# Helix-Mediated Recognition of a NifU Family Protein

The target is a NifU family protein from Streptosporangiales bacterium, shown here as a sequence that may be one domain of it.

Target sequence: MKPSQAELDDLLAPMREALRADGADVEVLDWDDQSLSVRLVLESVDCEECVLPRASLEQTMLTMLQPGYTGLQDVRLTDPRESGSRA

Starting binder, a 91-residue minibinder: SLAIYNMLKEVEAIKLPNNPDATLPFLKHVRKRSEIKAKRRGKLTGEVERILDQVKEKLDEAEEYQKAGPGGRKEMKEALREAIQLLMQIV

Structures and effects on binding alike are computed from models of the interface, not measured by experiment.

## Two binder helices against the target

The first variant carries F26S. F26, in helix 2 of the binder, lies against the target's L52 and T60. The F26S variant is predicted to show greatly reduced binding to the target, so F26 stays. The model gives S26 no reliable placement. Serine is small and polar, and probably cannot replace the nonpolar surface that the aromatic ring offers L52.

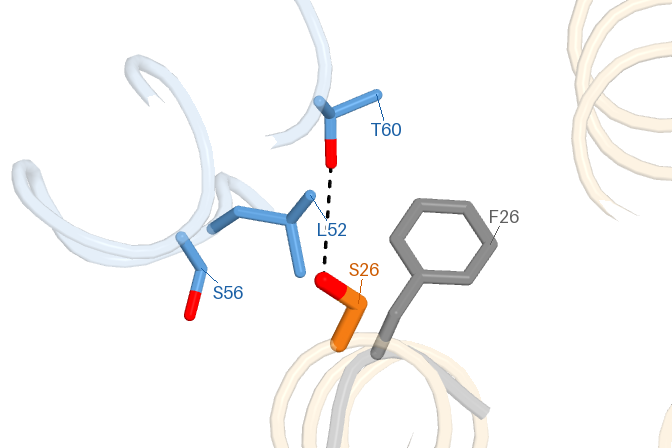
Close-up of F26S, with the old side chain in gray, the new one in orange and the target's L52, S56 and T60 in blue. Dashes in these pictures mark polar contacts in a single prediction; only those that persist from model to model count as bonds in the text.

The next variant joins two substitutions, E10K/K32R. In helix 1, E10 packs against the target's P14 and M64; in helix 2, K32 only just reaches the target's E49. E10K/K32R vs. the best design so far, in predicted binding: advantage to the variant, and both substitutions are carried forward. K10 keeps the contacts of E10, while R32 now forms a salt bridge with E49. That added pairing of opposite charges may help, but the two changes arrive together and neither can be given the credit.

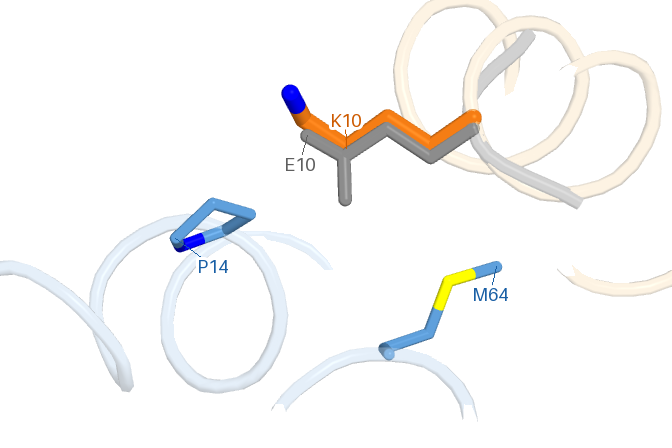
Close-up of E10K beside the target's P14 and M64.

I4R changes a residue near the start of helix 1. I4 packs against the target's A18 and A21, two small nonpolar side chains. The modelled outcome for I4R: binder likely much looser than the best design so far, which keeps I4. R4 has no dependable position in the model. A long, charged side chain is probably a poor match for a surface made of alanines.

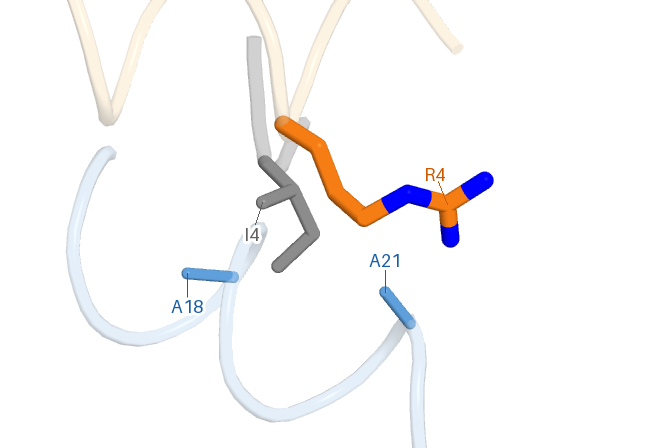
Close-up of I4R, laid onto the earlier design's pose, near the target's A18 and A21.

K15A shortens a side chain further along helix 1. K15 hydrogen-bonds to the target's T60 and packs on T63. Against the best design so far, K15A likely wins on predicted binding, and A15 is carried forward. A15 itself makes only slight contact with the target's T63 and M64. Elsewhere, M7 gains contact with M64, and N19 now hydrogen-bonds to T63 and packs on it. Some contacts disappear: K10 with M64, F26 with L52, and R40 with the backbone of D46. The smaller side chain may leave room for its neighbors to engage the target.

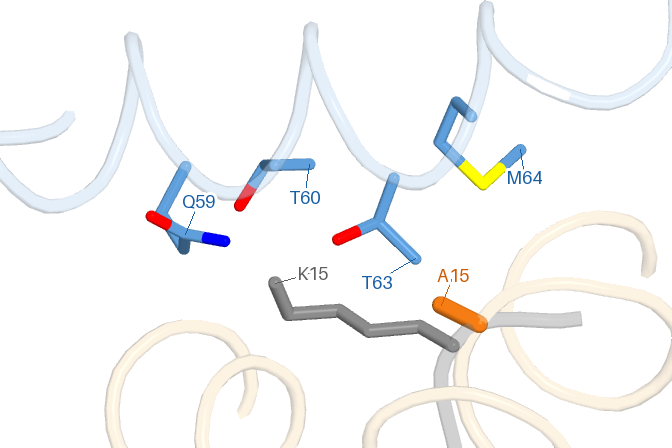
Close-up of K15A near the target's Q59, T60, T63 and M64.

M7D/R32K alters both helices. M7, in helix 1, packs against the target's M15, A18 and M64, and R32, in helix 2, holds its salt bridge with E49. Here is the computed call for M7D/R32K: binding is sharply down, and M7 and R32 remain. Neither new side chain is placed with confidence. A negative charge at position 7 probably suits this nonpolar patch badly, although the pair alone does not separate the two effects.

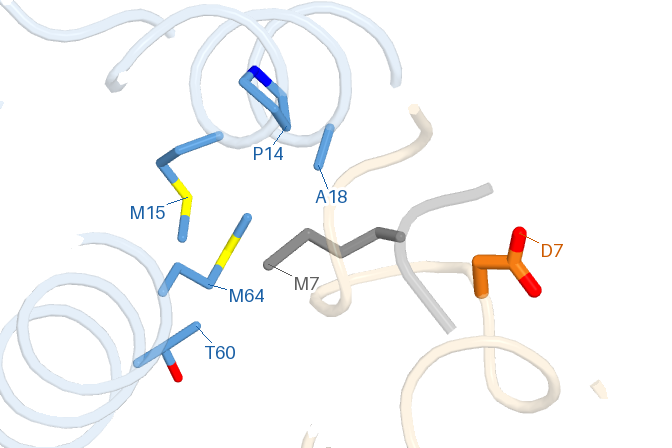
Close-up of M7D near the target's P14, M15, A18, T60 and M64.

## The loop and the face of helix 2

N19Q falls in the loop between the helices, where N19 both hydrogen-bonds to the target's T63 and packs on it. The N19Q variant is predicted to show reduced binding to the target, and N19 is kept. Q19 still packs on T63 but loses the hydrogen bond, even as F26 regains contact with L52. Glutamine carries the same amide group on a longer side chain, so the difference in length may be what costs the bond.

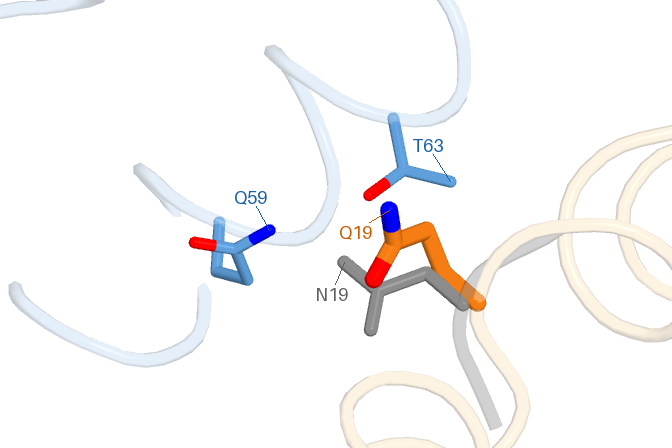
Close-up of N19Q near the target's Q59 and T63.

I36A trims a large hydrophobic residue in helix 2. I36 packs against the target's C47, E49 and C50. I36A vs. the best design so far, in modelled binding: a large advantage to the best design so far, so I36 stays. A36 holds no lasting contact with the target, and the salt bridge between R32 and E49 is lost as well. Alanine is probably too small to fill the space that isoleucine occupies.

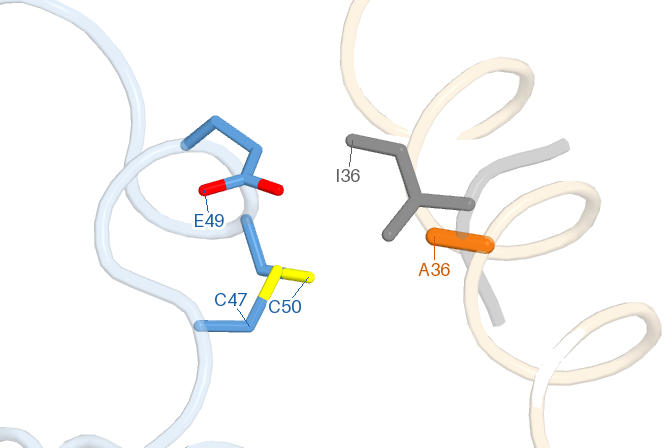
Close-up of I36A near the target's C47, E49 and C50.

H29Q/K37G changes two more helix 2 residues. The side chain of H29 hydrogen-bonds to the target's backbone at C50 and L52 and packs on C50, V51 and L52; K37 forms a salt bridge with the target's D22. The predicted outcome for H29Q/K37G: binder likely far looser than the best design so far, and both original residues are retained. The model places neither replacement reliably. Glycine has no side chain with which to pair with D22, but the share owed to each substitution is unresolved here.

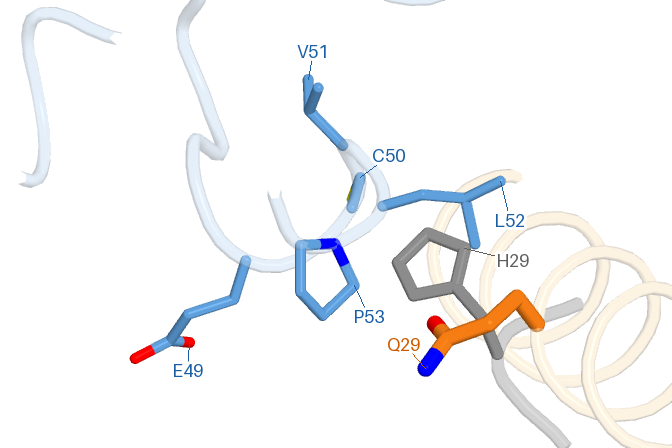
Close-up of H29Q near the target's E49, C50, V51, L52 and P53.

K37A tests that second position by itself, again removing the residue that pairs with the target's D22. Against the best design so far, K37A likely loses heavily on predicted binding, and K37 is kept. A37 makes no stable contact. H29 also loses its hydrogen bond to the backbone of L52, I36 its contact with E49, and R40 its contact with C47. Losing the positive charge opposite D22 is a likely cause.

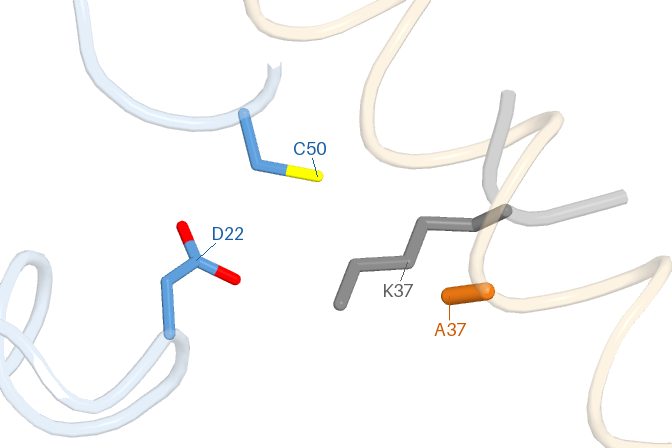
Close-up of K37A near the target's D22 and C50.

## The start of helix 1 and its neighbors

A3V/R32I pairs a change near the start of helix 1 with one in helix 2. A3 packs on the target's E17, and R32 is in its salt bridge with E49. Here is the modelled call for A3V/R32I: binding is down, and neither substitution is adopted. V3 touches both E17 and A18, but I32 has no steady contact, and I4 loses A21. An uncharged residue cannot pair with E49, which may contribute, though the bulkier V3 could matter too.

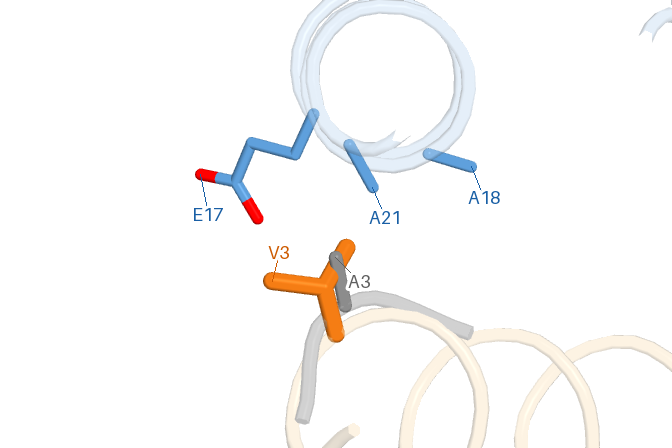
Close-up of A3V near the target's E17, A18 and A21.

M7W/A15S places an aromatic ring and a hydroxyl group on helix 1. M7 packs on the target's M15, A18 and M64, while A15 lies near T63 and M64. The M7W/A15S variant is predicted to show greatly reduced binding to the target, so M7 and A15 remain. W7 keeps M15 and A18 but loses M64; S15 sits much as A15 did. F26 exchanges T60 for L52. Tryptophan may be too large for this site, but the serine's part is not isolated.

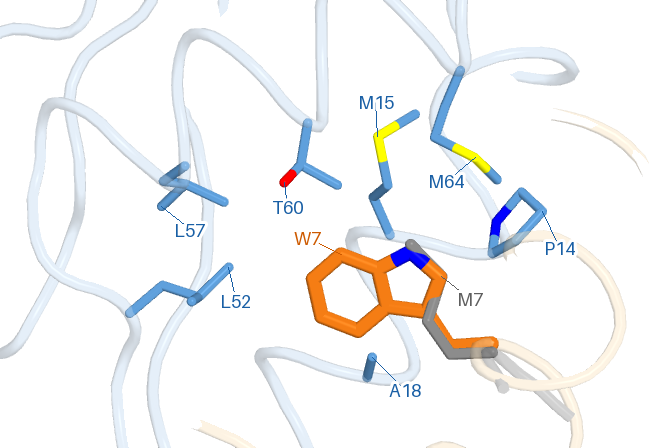
Close-up of M7W near the target's P14, M15, A18, L52, L57, T60 and M64.

A3H returns to the residue that packs on the target's E17. A3H vs. the best design so far, in computed binding: advantage to the best design so far, which retains A3. H3 keeps E17 and adds A21, so the contacts do not explain the drop. The larger side chain may simply fit less well.

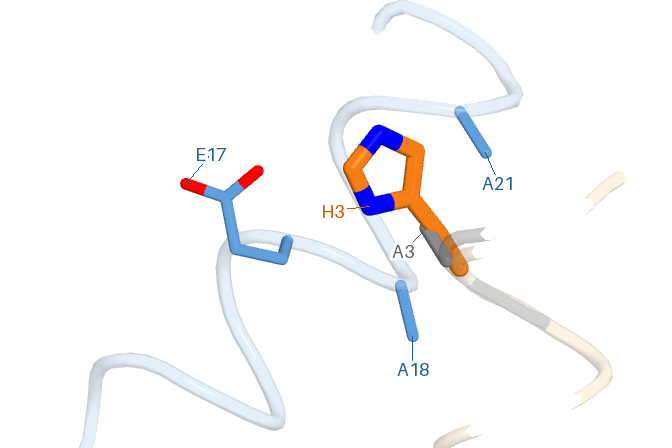
Close-up of A3H near the target's E17, A18 and A21.

## Charged positions and the methionine site

R33M removes a charge from helix 2. R33 forms a salt bridge with the target's D22 and packs on C50. The modelled outcome for R33M: binder likely much looser than the best design so far, and R33 is kept. M33 has no trustworthy placement. Methionine cannot offer D22 a charged partner, which may account for part of the loss.

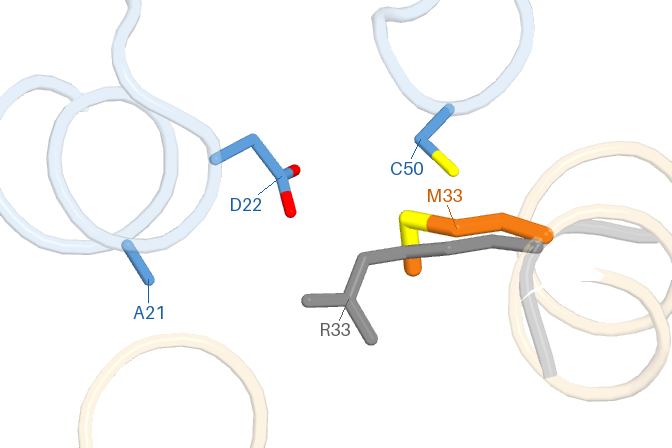
Close-up of R33M near the target's A21, D22 and C50.

A3S makes a small change at the alanine that packs on the target's E17. Against the best design so far, A3S likely ties on predicted binding, and A3 stays. S3 packs on E17 just as before. Serine is only slightly larger than alanine, which fits the lack of effect.

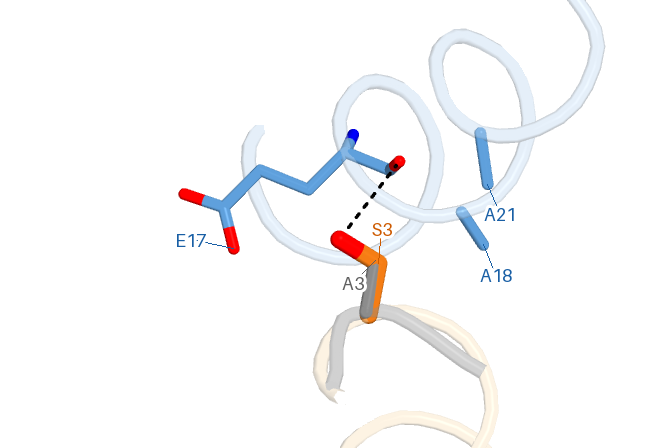
Close-up of A3S near the target's E17, A18 and A21.

R32K exchanges one positive residue for another opposite the target's E49, with which R32 forms a salt bridge. Here is the computed call for R32K: binding is flat, and R32 is retained. K32 only grazes E49, while F26 regains L52. The positive charge is preserved, perhaps enough to offset the lost salt bridge. The result also points to M7D as the main source of the earlier loss in M7D/R32K.

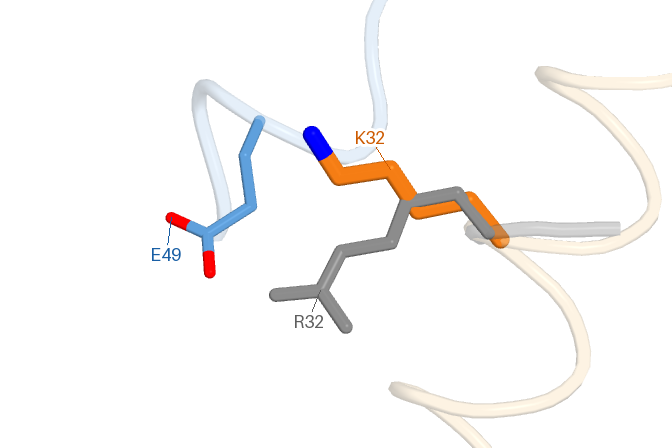
Close-up of R32K near the target's E49.

M7F puts a phenyl ring where M7 packs on the target's M15, A18 and M64. The M7F variant is predicted to show improved binding to the target, and F7 is carried forward. F7 keeps all three contacts and adds P14 and T60, while V11 gains M64. The aromatic ring probably offers this largely nonpolar patch a broader surface.

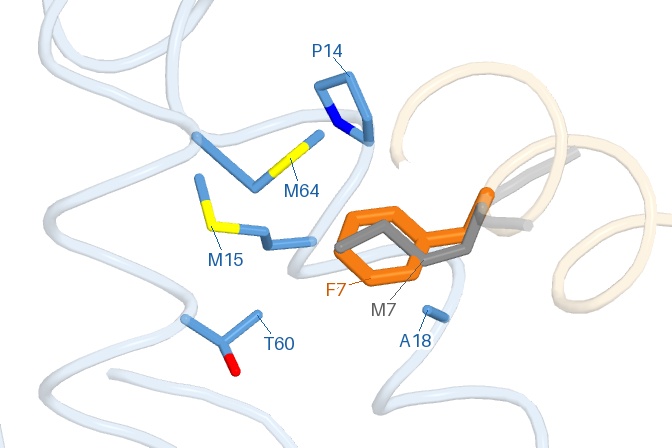
Close-up of M7F near the target's P14, M15, A18, T60 and M64.

## Around the target's C50 and L52

R33I again replaces the residue that pairs with the target's D22 and packs on C50. R33I vs. the best design so far, in predicted binding: a tie, and R33 stays. I33 packs on C50 and L52, but the salt bridge is gone, and H29 loses its contacts with C50 and V51, including the hydrogen bond to the backbone of C50. New nonpolar contact may compensate for these losses.

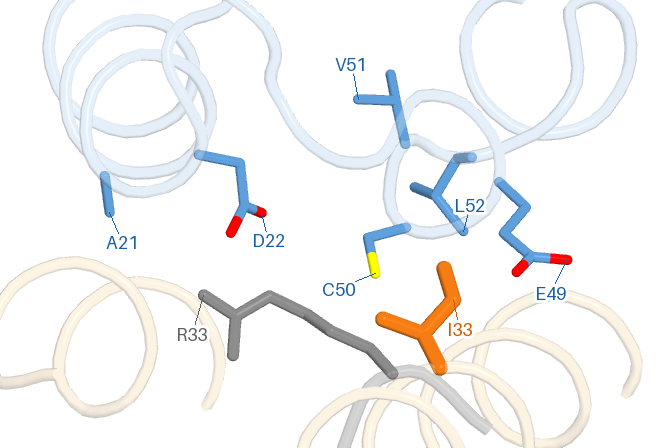
Close-up of R33I near the target's A21, D22, E49, C50, V51 and L52.

H29Y replaces the histidine whose side chain hydrogen-bonds to the backbone of the target's C50 and L52 and packs on C50, V51 and L52. The modelled outcome for H29Y: binder likely far looser than the best design so far, which keeps H29. Y29 packs on L52 and P53, and R40 gains a hydrogen bond to the backbone of D46. Neither appears to repay the loss of both histidine hydrogen bonds.

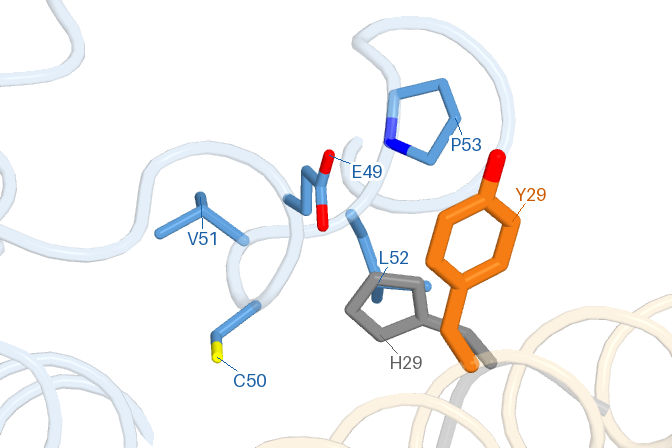
Close-up of H29Y near the target's E49, C50, V51, L52 and P53.

The best design overall is therefore the one reached with M7F, which also carries E10K, K32R and K15A. It is predicted to bind far better than the starting design.

Final binder: SLAIYNFLKKVEAIALPNNPDATLPFLKHVRRRSEIKAKRRGKLTGEVERILDQVKEKLDEAEEYQKAGPGGRKEMKEALREAIQLLMQIV

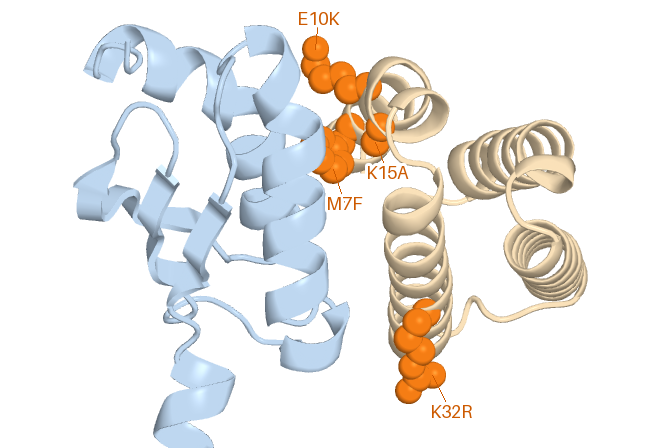
The whole final complex, with the target in pale blue, the binder in pale orange and the side chains that differ from the start as orange spheres.

## What this target wants from a binder

The predictions favor a nonpolar face on both helices. I4, F26 and I36 should stay hydrophobic and sizeable, since R4, S26 and A36 all fare much worse. Position 7 favors phenylalanine over methionine; aspartate is best avoided, and tryptophan looks unpromising, though it was tried only alongside A15S.

Around these contacts, the predictions favor keeping K37 opposite the target's D22 and H29 at the backbone of C50 and L52. Position 32 accepts either arginine or lysine near E49; isoleucine was tried only with A3V, in a variant that fares worse. Position 33 is less clear: arginine and isoleucine tie, yet methionine does much worse, so a charge there seems helpful but not essential.

Small residues suit two places on helix 1. Alanine and serine are equivalent at position 3, where histidine is worse and valine remains unresolved. Alanine is favored over lysine at position 15. In the loop, asparagine is preferred to the longer glutamine near T63. The value of K10 stays open, because it arrived together with R32.